# Antibody Fv substitutions against a bacterial NifU N-terminal domain protein

The target is a bacterial NIF system FeS cluster assembly NifU N-terminal domain-containing protein: MHEAIRTYYQKLLKTGFEYTGEIKNASIFLKTFGAVSPVCGSPDDFLFLYIQVDNNRISDIKYQCITDPTTNVAIEVLCSLVKGKTLEEASLLKADAFNQFLGCEDELMQEKAEFLLEFLKEEVLRYKTQTK

The starting Fv is: VH: DVQLQESGPSLVKPSQTLSLTCSVTGDSKSSSYSSWIRKFPGNRLEYMGFVSRYGYTNYNPSLKSRISITRDTSKNQYYLDLNSVTTEDTATYYCANIRVGYWGQGTLVTVSA VL: DIVLTQSPATLSVTPGNSVSLSCRASQSVDHYLHWYQQKSHESPRLLIKYASLRHSGIPSRFSGSGSGTDFTLSINSVETEDFGMYFCQQSDRAPLTFGGGTKLEIK

This is the structural model for those sequences.
């Protein structure tokens, strides 16, 4: 794990994970677990991501997970990058935004970012087809 | 473009180990993982399991004591070993990245004395 | 394990007509239900993911709907190239499971 990622994780342990929680009746709900997703480290790991959409914007985002520290950092960075964005802006995010946020380049973090962003993009597209 | 290709024997005797290789080409990101799926005579599909890029595995409980899925990252290859086969393991075996929808062509393995 | 039951087992149709294929899950899979086509001597082809999202390159005559336990794949104006097997598959929980398939054949 790159030192910048470790430093950010240690900050989260001290200050709290800002986006942990759930949203009742969330506009978008994303679910994955290690048996079906390489983003999760072990088979029993999981991620639940809850997104509230108001006026085509992500007004709130929360998650619950059991994952390794690198994945937990990736999820927190994702939440920080997309909160307040329009659905279109969130769908256009690239994995290098995670590098810019963390101030480092890490191949493992990039892979997790690519997976999370793809997952988000797919769920946003599904949401749009249902709310026309 | 990503291509997956299964290789290995087409005939295996009962009680032996079935061993297959999945070769992945055309994917420069190397973020792919390999799932193994088999199709029995009669069109029944069974998900066997996967291995992540980092070596984490998840196996169908129906196969848990007999199955091993491994990876050689330097060769971009994935391997399936299925121990103690019987004629009921006769099937077409596919490697796949099931999330993105890339499947190999499949290879028929017959288990016969 | 989640059992996916597809009906009918065989569906005979004249090209140009529209059809609907059913997939019923033994318990809720939310929207984590996907549809595949498999023609003779070919590998499975992903058509629809997450119940209703058409995969890249899939013609607009294919559409999916449903959530929870009841799912439908619809094919408007069936073409001769559409004949073959259709499978649903769930990814809500391990192990991943497939339906028994529906064979679409020419009437």
């Amino acid at each position: 794990m790159h030192e910048a990622i470790r430093t950010y994780y240690q900050k989260l342990l001290k200050t709290g994970f800002e986006y942990t929680g759930e949203i009742k009746n969330a506009s978008i709900f994303l679910k994955t677990f290690g048996a079906v997703s390489p983003v999760c480290g072990s088979p029993d790991d999981f991620l639940f991501l809850y997104i509230q959409v108001d006026n085509n914007r992500i007004s709130d985002i929360k998650y619950q997970c059991i994952t390794d520290p690198t994945t937990n950092v990736a999820i927190e960075v994702l939440c920080s990058l997309v909160k307040g964005k329009t659905l279109e802006e969130a769908s256009l995010l690239k994995a290098d935004a995670f590098n810019q946020f963390l101030g480092c380049e890490d191949e493992l973090m990039q892979e997790k970012a690519e997976f999370l962003l793809e997952f988000l993009k797919e769920e946003v597209l599904r949401y749009k087809t249902q709310t026309k | 473009d990503v291509q997956l290709q299964e290789s290995g024997p087409s005939l295996v005797k009962p009680s032996q180990t079935l061993s297959l290789t999945c070769s992945v080409t055309g994917d420069s990101k190397s973020s792919s993982y390999s799932s193994w799926i088999r199709k029995f005579p009669g069109n029944r599909l069974e998900y066997m399991g996967f291995v992540s890029r980092y070596g984490y595995t998840n196996y169908n409980p129906s196969l848990k004591s007999r199955i091993s899925i491994t990876r050689d990252t330097s060769k971009n290859q994935y391997y399936l070993d299925l121990n103690s086969v019987t004629t009921e393991d006769t099937a077409t075996y596919y490697c796949a990245n099931i999330r993105v929808g890339y499947w190999g062509q499949g290879t028929l393995v017959t288990v016969s004395a | 394990d989640i059992v996916l039951t597809q009906s009918p087992a065989t569906l005979s149709v004249t090209p140009g007509n529209s059809v609907s294929l059913s997939c019923r899950a033994s318990q809720s899979v939310d929207h984590y239900l996907h549809w595949y086509q498999q023609k003779s001597h070919e590998s499975p082809r992903l058509l629809i993911k997450y119940a209703s999202l058409r995969h890249s390159g899939i013609p607009s005559r294919f559409s999916g709907s449903g959530s929870g336990t009841d799912f439908t794949l619809s094919i408007n104006s069936v073409e001769t190239e559409d004949f073959g097997m259709y499978f649903c598959q769930q990814s809500d929980r391990a192990p991943l499971t497939f339906g028994g398939g529906t064979k679409l054949e020419i009437k």

All structures and outcomes here come from prediction, and none from laboratory measurement.

Mutant 1 combines H:Y54F and H:N58L (H: and L: mark the binder's heavy and light chains, target residues have no prefix, and each chain is numbered sequentially). Its predicted binding strength shrinks sharply. In the starting design, these CDR-H2 residues rest against helical L108 and loop residues A35 and P43, respectively. The mutant cannot be placed reliably on the target, so its contacts offer no explanation.

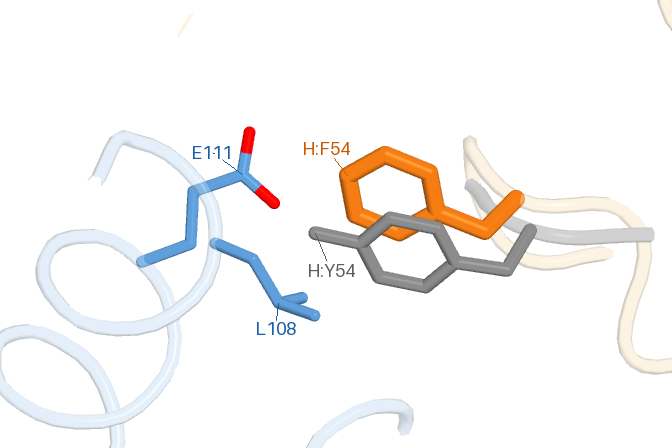
H:Y54F near L108 and E111, overlaid on the earlier pose, with the old side chain gray, the new one orange and target residues blue. Each close-up shows one of several predicted models, with close polar atoms joined by dashes; the text goes by what most predictions agree on, which may be fewer bonds.

Mutant 2 pairs H:N58K with L:S52E, and the binder is expected to hold the target more loosely. A long, charged side chain replaces the asparagine beside A35 and P43, while an acid replaces a CDR-L2 serine that grazes R126 and T129. The pose is again too uncertain to interpret, and the starting design stays.

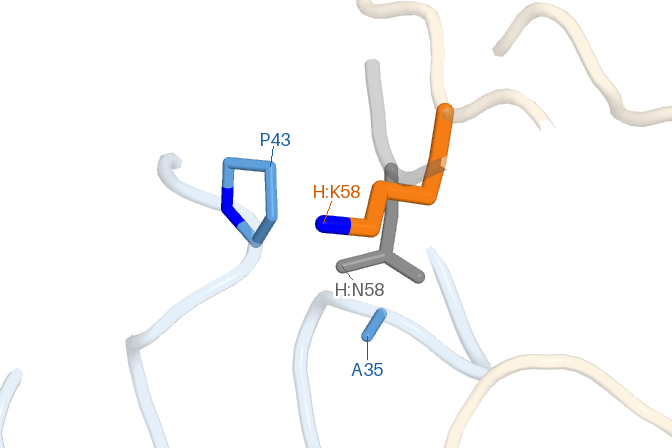
H:N58K with target residues A35 and P43.

Mutant 3 carries H:Y54R and L:D92R. All told, it is predicted to bind much more weakly. It gives up the tyrosine against L108 and reverses the charge of a CDR-L3 residue that forms a salt bridge with K31. Repulsion from that lysine is plausible, but no dependable pose is available to support the idea.

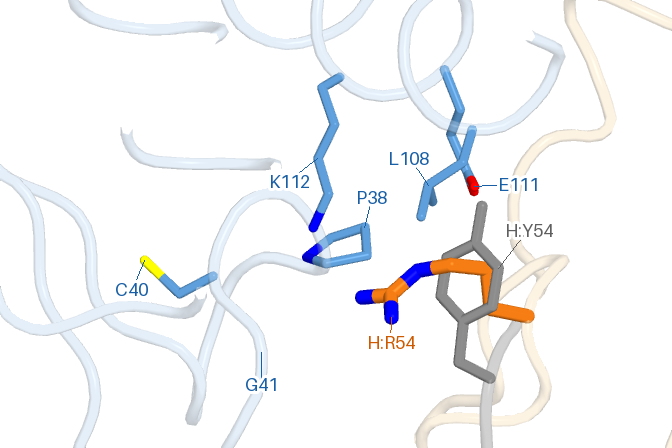
H:Y54R with P38, C40, G41, L108, E111 and K112.

Mutant 4 is H:N58A alone. Versus the starting design, it is predicted to bind far better. Alanine still reaches A35 and P43, and contacts appear between H:Y33 and F115 and between H:F50 and V36. A smaller side chain may let the heavy chain settle against the target loop, which would also fit the poor showing of the mutants with leucine or lysine here. H:N58A is carried forward.

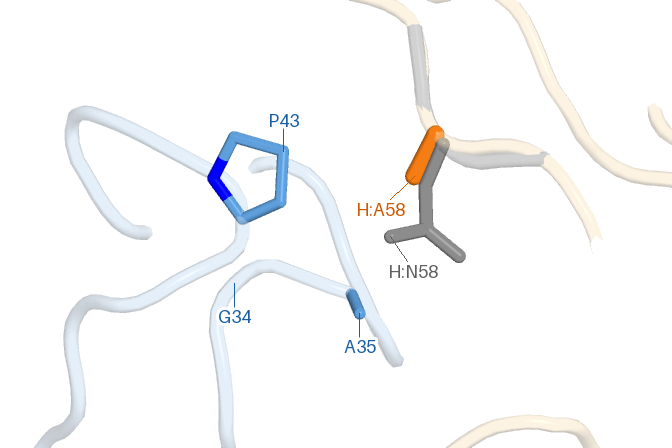
H:N58A with G34, A35 and P43, the old binder overlaid on the new pose.

Mutant 5 adds H:Y54E and L:H31R, and computed binding strength falls steeply. H:Y54 lies against E107 and E111 and hydrogen-bonds to the E107 backbone. Glutamate touches L108 and pairs with K112, but sits near the like charges of D68 and E111. In CDR-L1, L:H31 hydrogen-bonds to both E123 and R126, whereas arginine bridges to E123 and bonds to the F29 backbone while bringing its positive charge close to R126. Neighboring CDR-H2 residues also lose contacts with G34, V36 and P38. At both sites, repulsion may outweigh the new salt bridge.

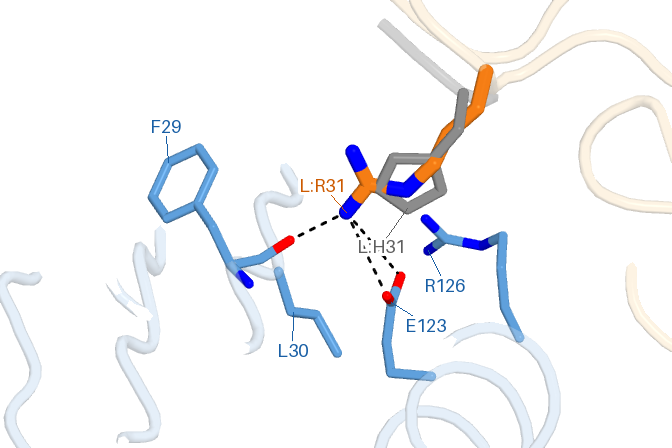
L:H31R with F29, L30, E123 and R126.

Mutant 6 introduces H:T57A, which leaves the binder with a looser predicted grip. Threonine only brushes P43, and alanine makes no consistent contact. H:Y33 also leaves F115, and H:S52 leaves P38. The effect may be indirect, with the branched threonine helping to hold CDR-H2 in shape.

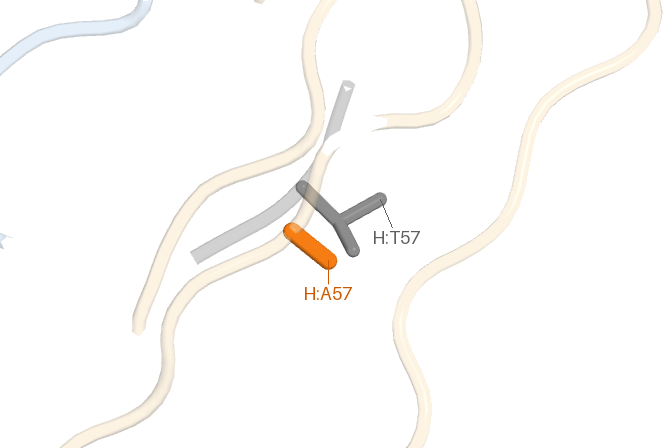
H:T57A, with no target residue near enough to draw.

Mutant 7, L:A94G in CDR-L3, is predicted to bind more strongly overall. Alanine sits against A35, while glycine only skims A35 and V36. The contacts of H:Y33 with F115 and H:S52 with P38 disappear here too, so the contacts do not explain the gain. Added backbone freedom is one possibility. L:A94G joins H:N58A in the best design so far.

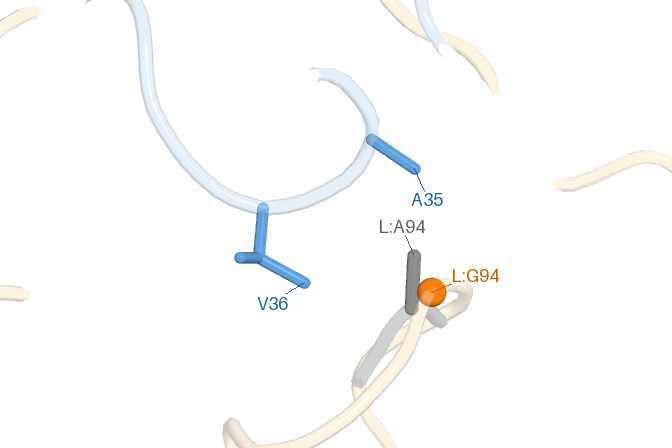
L:A94G with A35 and V36.

Mutant 8 combines H:Y56F and L:H31R. Against the best design so far, its modelled binding is far worse. H:Y56 lies across G34, P38, G41, S42 and P43 and hydrogen-bonds to the backbone of G34 and S42. Phenylalanine lacks the hydroxyl and keeps only the G41 contact. L:R31 again reaches F29 and E123 at the price of a like charge beside R126, and L:Y32 loses its hydrogen bond to E123. Either substitution could be responsible.

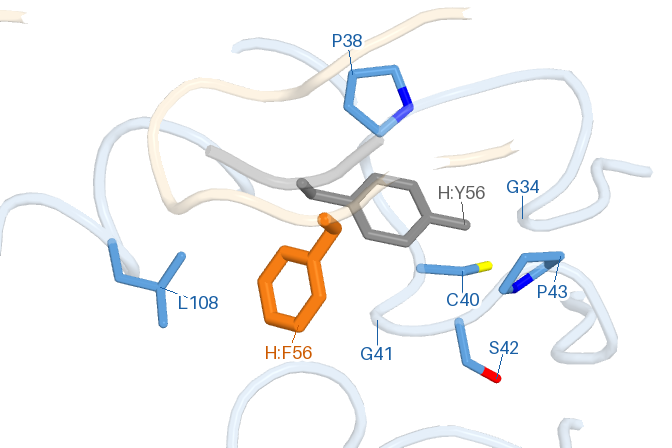
H:Y56F with G34, P38, C40, G41, S42, P43 and L108.

Mutant 9 pairs H:Y56F with L:D92W, and predicted binding strength drops markedly. This time phenylalanine covers the same loop residues as tyrosine, but still without the hydrogen bonds. Tryptophan leans on K31 where aspartate formed a salt bridge. Nonpolar contact seems a poor replacement for these polar interactions, although the two losses cannot be weighed separately.

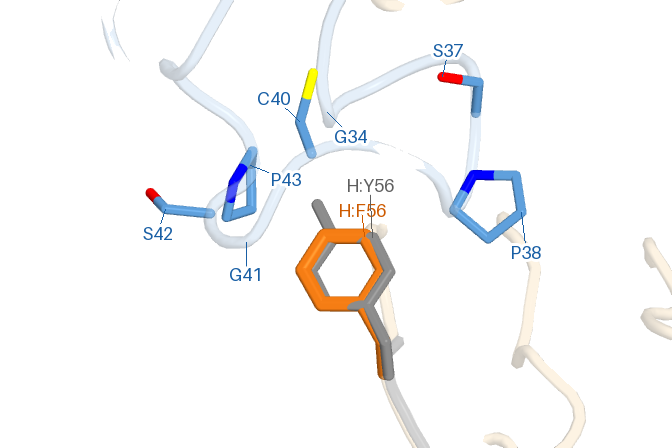
H:Y56F with G34, S37, P38, C40, G41, S42 and P43.

Mutant 10 brings in H:S32N and L:S52N, and the binder is expected to hold the target more tightly. In CDR-H1, asparagine reaches F115, where serine had no lasting contact. L:N52 stays at the rim, grazing Q130 as well as R126. H:Y33 shifts from P38 to F115, and H:S52 regains P38 and hydrogen-bonds to E111, while H:Y56 releases P43 and L:Y32 releases F119. Closer engagement around E111 and F115 may explain the gain, but neither substitution is tested alone. Both are carried forward.

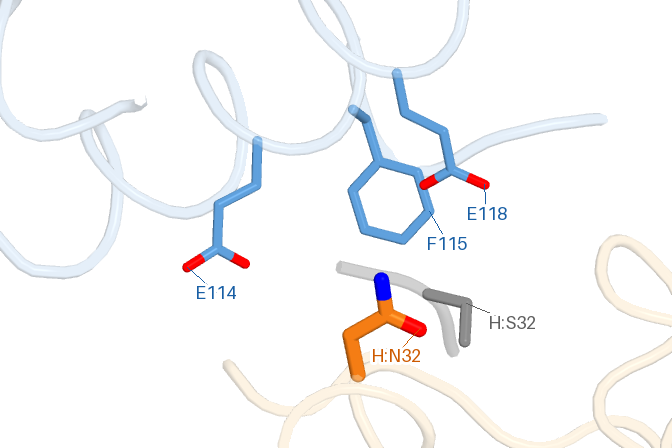
H:S32N with E114, F115 and E118.

Mutant 11 is H:S52K, which on balance is predicted to bind much more weakly. Serine fits against P38 and hydrogen-bonds to E111. Lysine keeps P38 but bonds to the backbone of S37 and C40 instead. H:N32 and H:Y33 both lose F115, and the backbone of H:Y54 loses its bond to E111, despite new contacts elsewhere with E111 and F119. The long side chain probably disturbs the fit between the target's loop and helix.

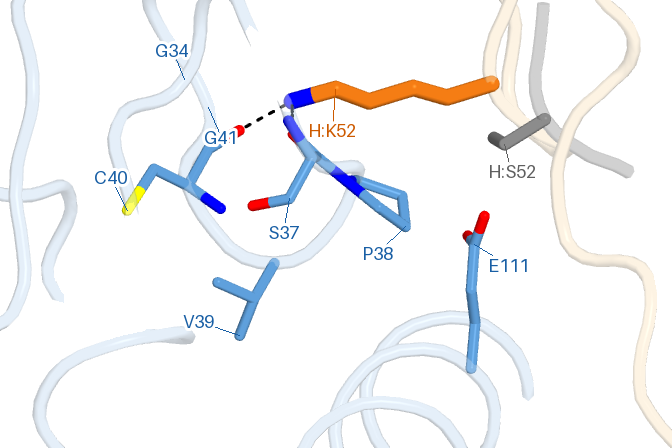
H:S52K with G34, S37, P38, V39, C40, G41 and E111.

Mutant 12 combines H:Y33F and L:L96R. Compared with the best design so far, it is predicted to bind worse. Phenylalanine does not maintain the tyrosine's contact with F115. In CDR-L3, arginine trades leucine's hydrophobic contact with V36 for a hydrogen bond to its backbone. H:R99 gains a bond to the F115 backbone, but the new bonds apparently do not repay the lost packing.

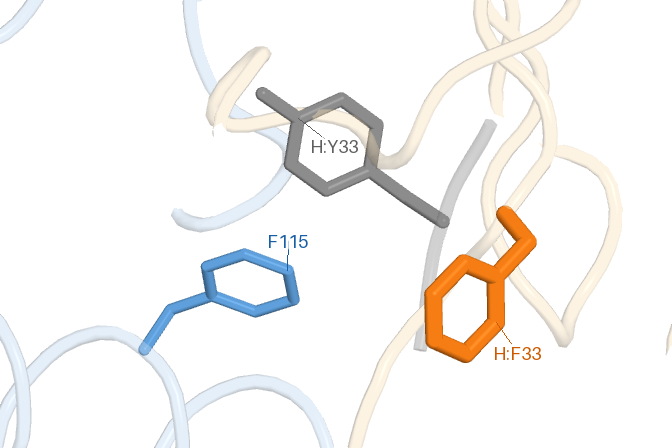
H:Y33F with F115.

Mutant 13 carries H:F50L and L:S91L, and its computed binding strength declines. The H:F50 ring spans V36, S37 and P38, whereas leucine makes only glancing contact with A35, V36 and S37. L:S91L adds bulk yet still only brushes V36. Loss of the broad aromatic surface is the likelier cause, though it is not isolated.

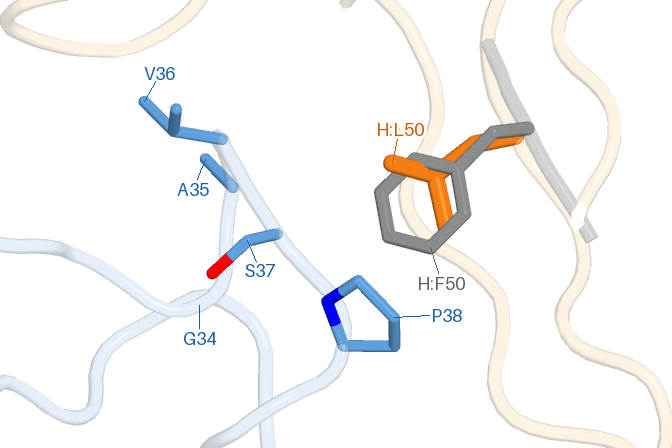
H:F50L with G34, A35, V36, S37 and P38.

Mutant 14 substitutes H:Y54W, and the binder is predicted to attach more loosely. Tyrosine contacts E107 and L108 while its backbone bonds to E111. Tryptophan lies against L108 and E111 without that bond, and H:S52 also loses its bond to E111, although H:Y33 and H:Y56 recover P38 and P43. The larger ring may disrupt the hydrogen bonding around E111.

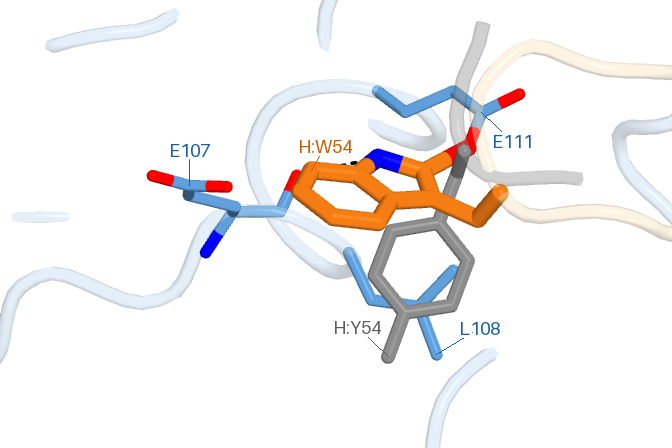
H:Y54W with E107, L108 and E111.

The best design overall is mutant 10, which carries H:S32N, H:N58A, L:S52N and L:A94G. It has a confidently modelled interface and is predicted to bind far better than the starting design.

Its sequence is: VH: DVQLQESGPSLVKPSQTLSLTCSVTGDSKSSNYSSWIRKFPGNRLEYMGFVSRYGYTAYNPSLKSRISITRDTSKNQYYLDLNSVTTEDTATYYCANIRVGYWGQGTLVTVSA VL: DIVLTQSPATLSVTPGNSVSLSCRASQSVDHYLHWYQQKSHESPRLLIKYANLRHSGIPSRFSGSGSGTDFTLSINSVETEDFGMYFCQQSDRGPLTFGGGTKLEIK

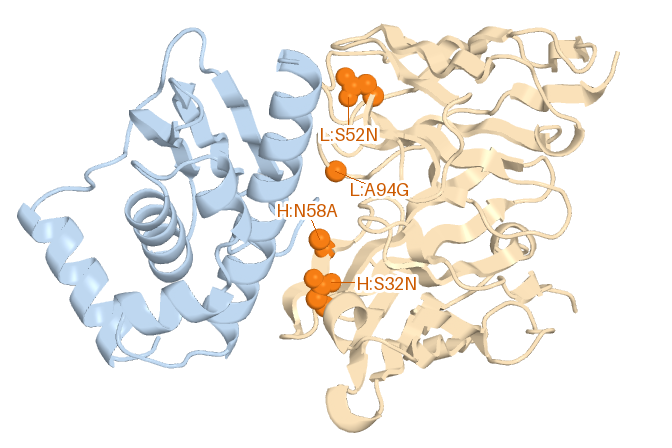
The final complex, with the target pale blue, the binder pale orange and side chains that differ from the start shown as orange spheres.

Along the target loop from G34 to P43, the predictions favor broad rings with small neighbors. H:F50 covers V36 to P38, H:Y56 adds hydrogen bonds to the loop backbone, and L:L96 gives V36 a hydrophobic partner. Alanine at H:58, glycine at L:94 and serine at H:52 suit the spaces around them, while H:T57 is worth keeping despite its slight contact.

On the helical surface, the predictions favor tyrosine at H:54 beside E107 and L108, hydrogen bonds from CDR-H2 to E111, and H:N32 and H:Y33 against F115. H:R99 lies along F115 and F119 and joins L:K49 in pairing with E122, which L:Y50 also bonds, though these three binder residues are never varied. L:H31 suits the oppositely charged E123 and R126, and the aspartates L:D30 and L:D92 complement K31 on the strand.

The predictions argue against long side chains at H:52 and H:58, replacing H:Y54, removing the H:Y56 hydroxyl, and placing arginine beside K31 or R126. Much of that evidence comes from paired substitutions, so the firmest lessons are those tested singly, at H:52, H:54, H:57, H:58 and L:94.